User: The target is a bacterial hydrogenase maturation protease.

Target sequence: MKNENRSTPLEPRILIAGLGNLLLMDDGVGVHAVLELQKDPPEGAMVAEVGTAVLNALDLLEWADKVLAIDAMQAGGEPGTVYAFCTEDVDQGGIKASLHELNLISALNFLKHKARPEIVIFGVEPTRIDYGLELTPAVAAALPELTAAARKQVRRWREK

Starting minibinder: SKEEIVKIYKEQIVLKLKMSGFKVTEEIKNEIEEYLKENIDKEVIPLRIEDPETGRKYGFIISKEGVVMISGMDEETYKRLVERVKNR

Computed backbone of the complex, before any changes:
Amino acid sequence: MKNENRSTPLEPRILIAGLGNLLLMDDGVGVHAVLELQKDPPEGAMVAEVGTAVLNALDLLEWADKVLAIDAMQAGGEPGTVYAFCTEDVDQGGIKASLHELNLISALNFLKHKARPEIVIFGVEPTRIDYGLELTPAVAAALPELTAAARKQVRRWREK
Amino acid sequence: SKEEIVKIYKEQIVLKLKMSGFKVTEEIKNEIEEYLKENIDKEVIPLRIEDPETGRKYGFIISKEGVVMISGMDEETYKRLVERVKNR
Repeated sequence: MKNENRSTPLEPRILIAGLGNLLLMDDGVGVHAVLELQKDPPEGAMVAEVGTAVLNALDLLEWADKVLAIDAMQAGGEPGTVYAFCTEDVDQGGIKASLHELNLISALNFLKHKARPEIVIFGVEPTRIDYGLELTPAVAAALPELTAAARKQVRRWREK
Repeated sequence: SKEEIVKIYKEQIVLKLKMSGFKVTEEIKNEIEEYLKENIDKEVIPLRIEDPETGRKYGFIISKEGVVMISGMDEETYKRLVERVKNR
């Protein structure tokens, strides 16, 4: 196995990043998802509960070859709807820039463009964003699908 | 105050550990608090904790920007990430 530090290694550096505010109910769904994943961590992935500490995550984003970011996303669907997008879909106007994940897009702009990871975004439509640690029922019900999809994405990246 | 900041960081760390299935004992809470008190003057505070029941290891990067919890990373990679954060 080569020990060279290249942008496309034989085993990709995979990051699952949970974004959002754990203290604001459904805004914390990305955090809840990664905390759940950490109970039985997927092989071959680093799992980071980033929350709102985006600047602490810049070096994680630069380290990674593949990033799965999980966050709340207000995209006009029913509460608990799970969305999947890549950053190209957002950057090229294929998806409205009303996404709560503007912090992630801003973090990509801080990368120096020399080692940009492939980024997939899983979003969950919130019911309510208000003070509280608990997810609303519709959003909580999405967690099993969301975590299963995250594990599938990691397996897909590792098999390719 | 520094005491208040230590309590805020401790509460965040303990909450995140509990939500990931870690059984946080009073002994572990006291160890976290003492560690934070010893390191509160640093701009970036690294903290590593192992769950004695599962053997899982958690890394934390703590600063005024927030608390990041990381798993699935070996100790040397974690240390390199901490140094990179400090040098930003």

Expert: All structures and outcomes here are computed, and none comes from measurement.

User: Binder R56 rests against target P41, and binder R84 forms salt bridges with target D59 and E62. How does R56K with R84Q fare against the starting parent?

Expert: It is predicted to fare far worse, with no reliable binding pose. Glutamine cannot form those salt bridges, a possible cause, though neither mutation is tested alone.

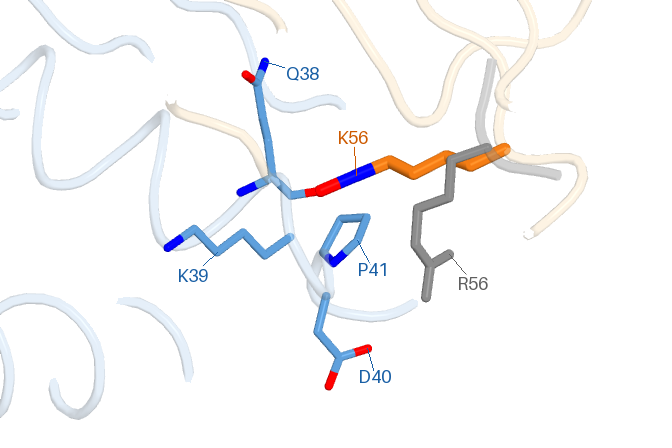
R56K beside target Q38, K39, D40 and P41, with the old side chain gray, the new one orange and target residues blue. Each close-up shows one of several predicted models, with close polar atoms joined by dashes; a bond that most other predictions lack is treated as absent in the text.

User: Binder K16 pairs with target E49, while binder R88 hydrogen-bonds to target L55 and N56 and pairs with D59. What happens with K16Q and R88M?

Expert: Predicted binding drops sharply, and no convincing complex forms. Both mutations remove a positive charge facing an acidic residue, which probably matters.

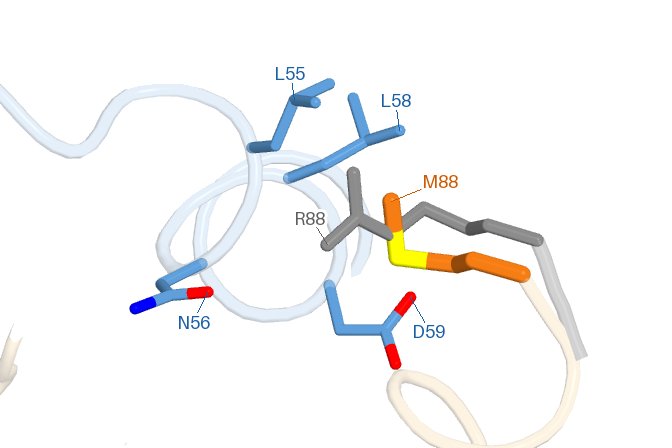
R88M beside target L55, N56 and D59.

User: Are R56S, I61P and V67G an upgrade? Besides R56's contact with target P41, binder I61 grazes target N56, and binder V67 grazes target E49, V50 and A53.

Expert: No, a large predicted downgrade, without a dependable pose. Proline and glycine both suit strands poorly, so the binder's sheet may be destabilized.

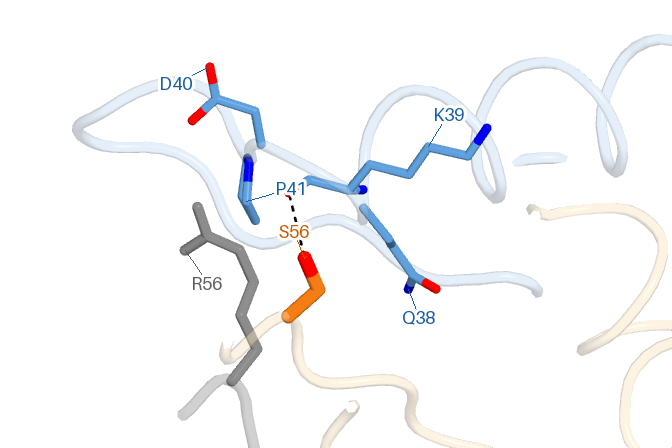
R56S beside target K39, D40 and P41.

User: Should I prioritize K16N with M69Y? Binder K16 pairs with target E49, and binder M69 bonds to it backbone to backbone.

Expert: No, predicted binding falls steeply and the pose becomes uncertain. Losing the salt bridge is a plausible cause, although the bulky tyrosine could contribute.

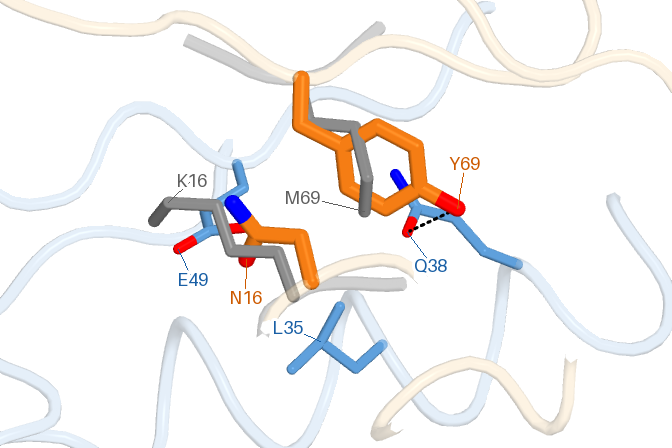
M69Y and K16N beside target L35, Q38 and E49.

User: Are V67I and R80E a gain or a loss? Binder V67 only skims the target, and R80, in the binder's third helix, makes no lasting contact.

Expert: A predicted gain, and this variant becomes the parent. I67 still skims target E49, V50 and A53, and E80 has no stable partner, so contacts don't explain it.

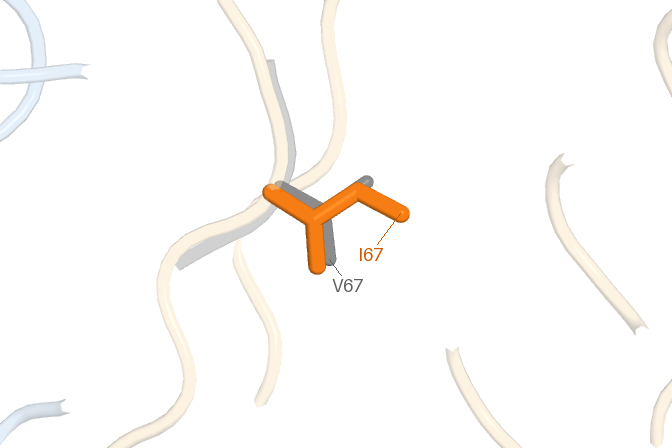
V67I, with no target residue close enough to draw.

User: Do E65R and R88G weaken or strengthen the grip? Binder loop residue E65 brushes target A53 and N56, while R88 holds target D59 and the L55 backbone.

Expert: They weaken it in the prediction. R65 lies against target L55, but G88 hardly reaches D59, and binder I70 leaves target L60. The new contact probably cannot replace the arginine's bonds.

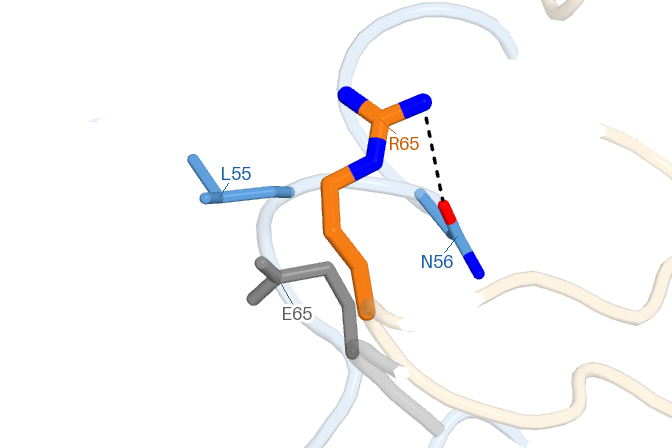
E65R beside target L55 and N56.

User: In the binder's first helix, L15 touches target L133 and K16 pairs with target E49. How do L15M and K16E compare with the parent?

Expert: They are predicted to do far worse, with no trustworthy pose. Glutamate would face E49 with a like charge, so repulsion is a likely contributor.

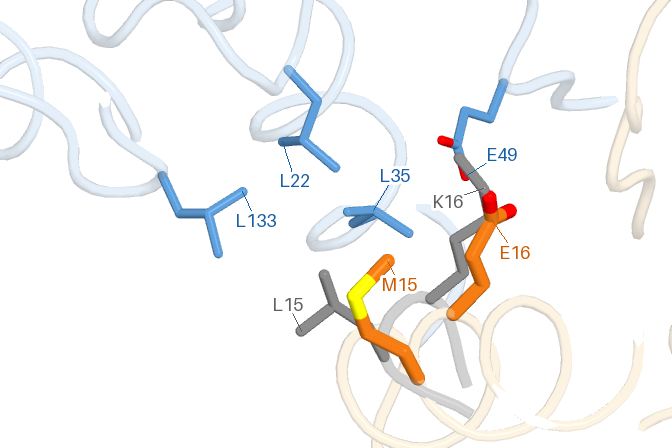
K16E and L15M beside target L22, L35, E49 and L133.

User: What happens with Y78W and L81I in the third helix? Binder Y78 has no lasting target contact, while L81 sits against target M46, D59 and L60.

Expert: Predicted binding increases greatly, making this the parent. I81 nestles against target L60 and W63, and W78 stays off the target. Isoleucine may fit that hydrophobic patch better, or tryptophan may stabilize the binder.

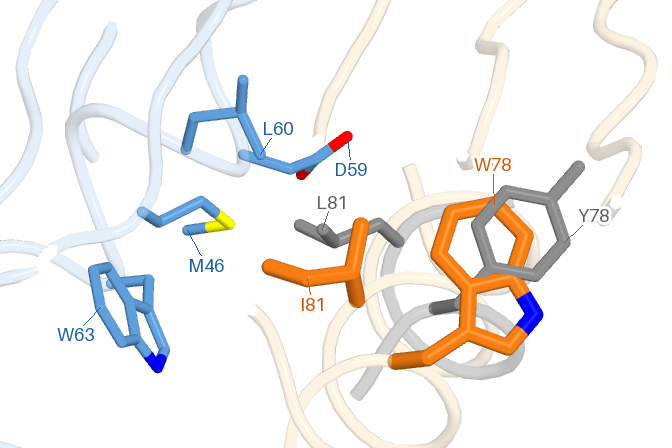
L81I and Y78W beside target M46, D59, L60 and W63.

User: Would K16Q with E65W be an upgrade? Binder K16 has its salt bridge to target E49, and E65 grazes target A53, L55 and N56.

Expert: No, a large modelled downgrade. Q16 hydrogen-bonds to E49 and W65 leans on L55, while binder S71 loses its packing against target Q38. A neutral hydrogen bond seems a poor substitute for the charge pair.

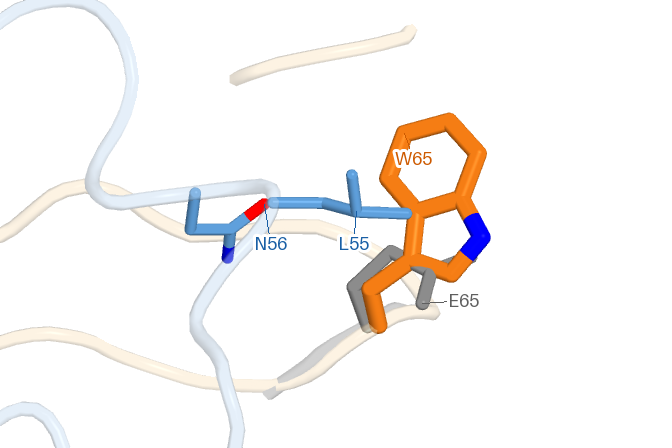
E65W beside target L55 and N56.

User: Should I prioritize E65L with R84F? Binder E65 is marginal, while R84 touches target D59, pairs with E62 and lies near positively charged R13.

Expert: No, expected binding falls a long way. L65 stays marginal, and F84 lies against target D59, E62 and W63. An aromatic ring cannot balance those acids, which may explain the drop.

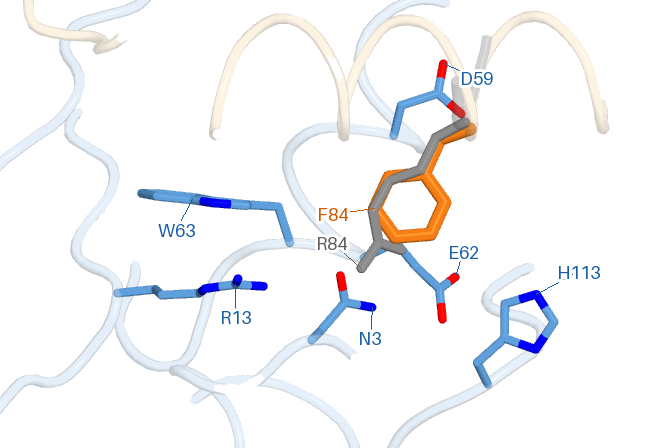
R84F beside target R13, D59, E62 and W63.

User: Are I49L and K57L a gain or a loss? Both are binder strand positions without lasting target contact.

Expert: A computed gain, carried forward as the parent. Neither leucine engages the target, but binder I61, R84 and V85 now meet target N56, W63 and D59, respectively. The effect is presumably indirect.

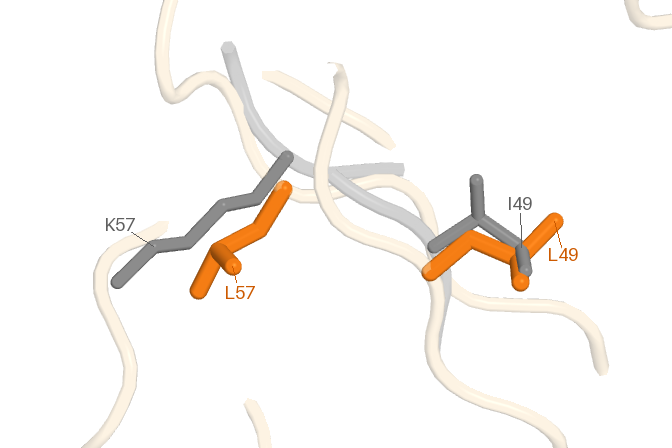
I49L and K57L, with no target residue close enough to draw.

User: Do I5L, F60H and M69Q weaken or strengthen the grip? Binder I5 and F60 stay off the target, and M69 bonds to the target E49 backbone.

Expert: They strengthen the predicted grip, giving the next parent. L5 and H60 remain uninvolved, while Q69 keeps the backbone pairing and adds hydrogen bonds to target Q38. Binder S20 also meets target L35, though R88 loses a salt bridge to target E62. Glutamine's polar tip may help, but it isn't tested alone.

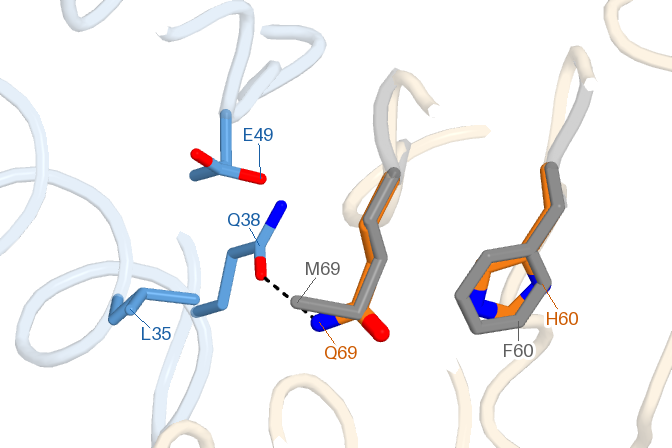
M69Q and F60H beside target L35, Q38 and E49.

User: Binder I61 now rests on target N56, and E65 on target L55. How do I61L and E65Q fare?

Expert: About equally in the prediction, so the parent stays. L61 makes a backbone hydrogen bond with N56, while Q65 slips off L55. These small changes may offset each other.

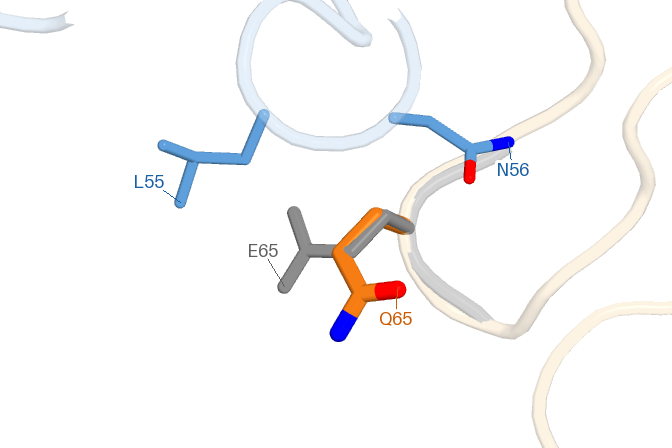
E65Q beside target L55 and N56.

User: What happens with S20E, R56S and M73L? Binder S20 touches target L35, and M73 target M46. R56 now engages target D40, P41 and the K39 backbone.

Expert: Predicted binding decreases. E20 keeps L35 and bonds to the K39 backbone, and L73 keeps M46, but S56 loses contact. Binder M19 also leaves target L22 and L35, so weaker hydrophobic packing may contribute.

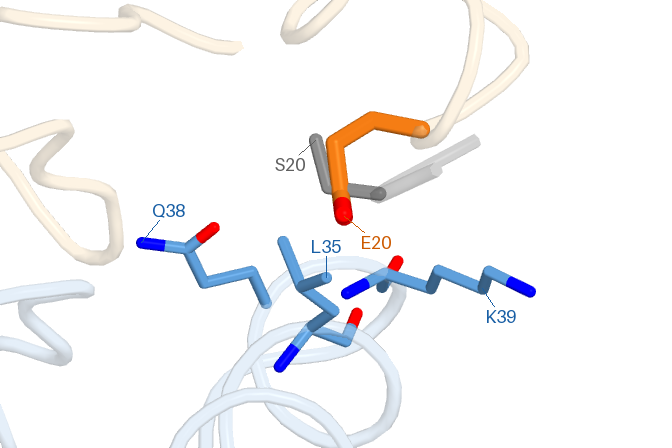
S20E beside target L35, Q38 and K39.

User: Are I67V, V68I and E80R an upgrade? Binder I67 skims the target, V68 touches target V50 and N56, and E80 now pairs with target R13.

Expert: No, the prediction is a wash, and the parent stays. V67 still skims, I68 additionally reaches target A57, and R80 puts a like charge near R13. Binder I81 trades target W63 for M46. Extra packing may offset the lost salt bridge.

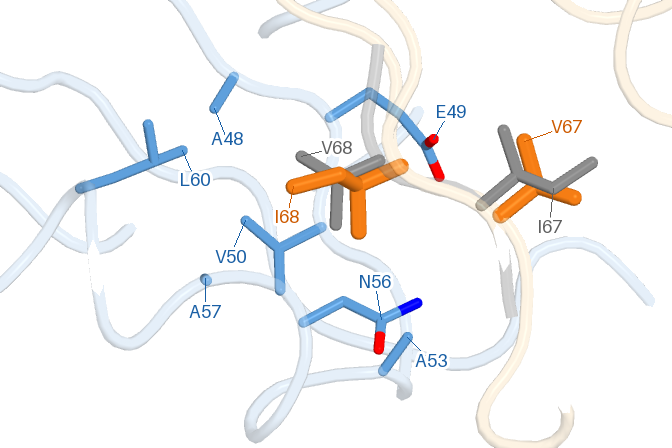
V68I and I67V beside target V50, N56 and A57.

User: Should I prioritize R56H with Y58V? Binder R56 engages target K39, D40 and P41, and Y58 brushes target Q38.

Expert: There is no particular reason to, as predicted binding holds level and the parent stays. Neither new residue keeps steady contact, and binder I81 replaces M73 against target M46. R56's contacts therefore look dispensable here.

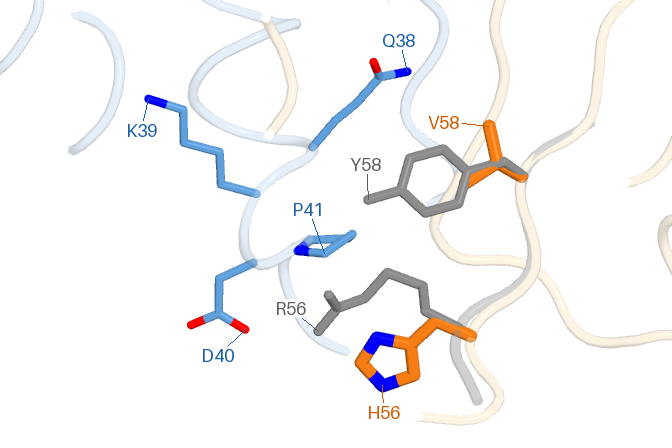
R56H and Y58V beside target Q38, K39, D40 and P41.

User: Are M19Y and E65F a gain or a loss? Binder M19 lies against target L22 and L35, and E65 against target L55.

Expert: Neither, by prediction, so the parent stays. Y19 keeps L35 but not L22, and F65 keeps L55. Both sites apparently have room for an aromatic ring.

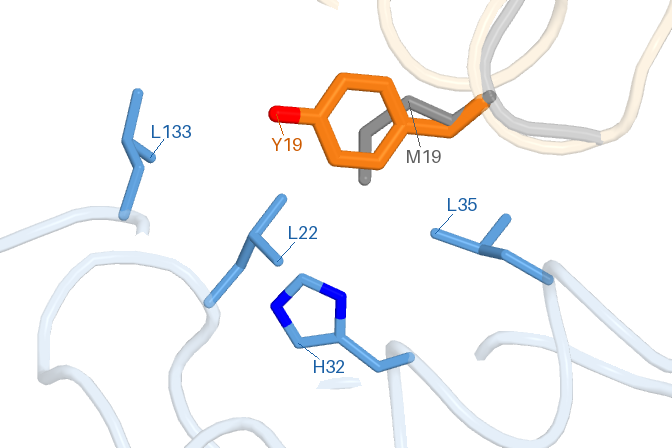
M19Y beside target L22, H32, L35 and L133.

User: Which design is best overall, and what does this target want?

Expert: The best carries I5L, I49L, K57L, F60H, V67I, M69Q, Y78W, R80E and L81I. It is predicted to bind far better than the start, with a confidently modelled interface.

Final sequence: SKEELVKIYKEQIVLKLKMSGFKVTEEIKNEIEEYLKENIDKEVIPLRLEDPETGRLYGHIISKEGIVQISGMDEETWKEIVERVKNR

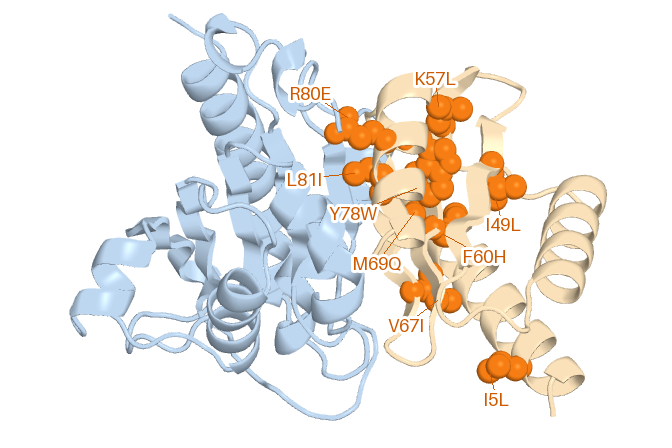
The final complex, with the target pale blue, the binder pale orange and side chains that differ from the start as orange spheres.

The predictions favor an intact binder strand, with positions 69 and 71 pairing backbone to backbone with target E49 and V47, and glutamine at 69 reaching target Q38. They favor hydrophobic side chains at binder 19 against target L35, at 70 against target M46 and L60, and at 81 against target L60 and W63.

They also favor positive charges on the binder: K16 facing target E49, and R84 and R88 by the acidic D59 and E62 patch. Every variant replacing one of these does worse, though always alongside another mutation. Binder positions 56 and 65 appear more forgiving. Avoid neutralizing or reversing those charges, and be wary of proline or glycine in the binder's strands.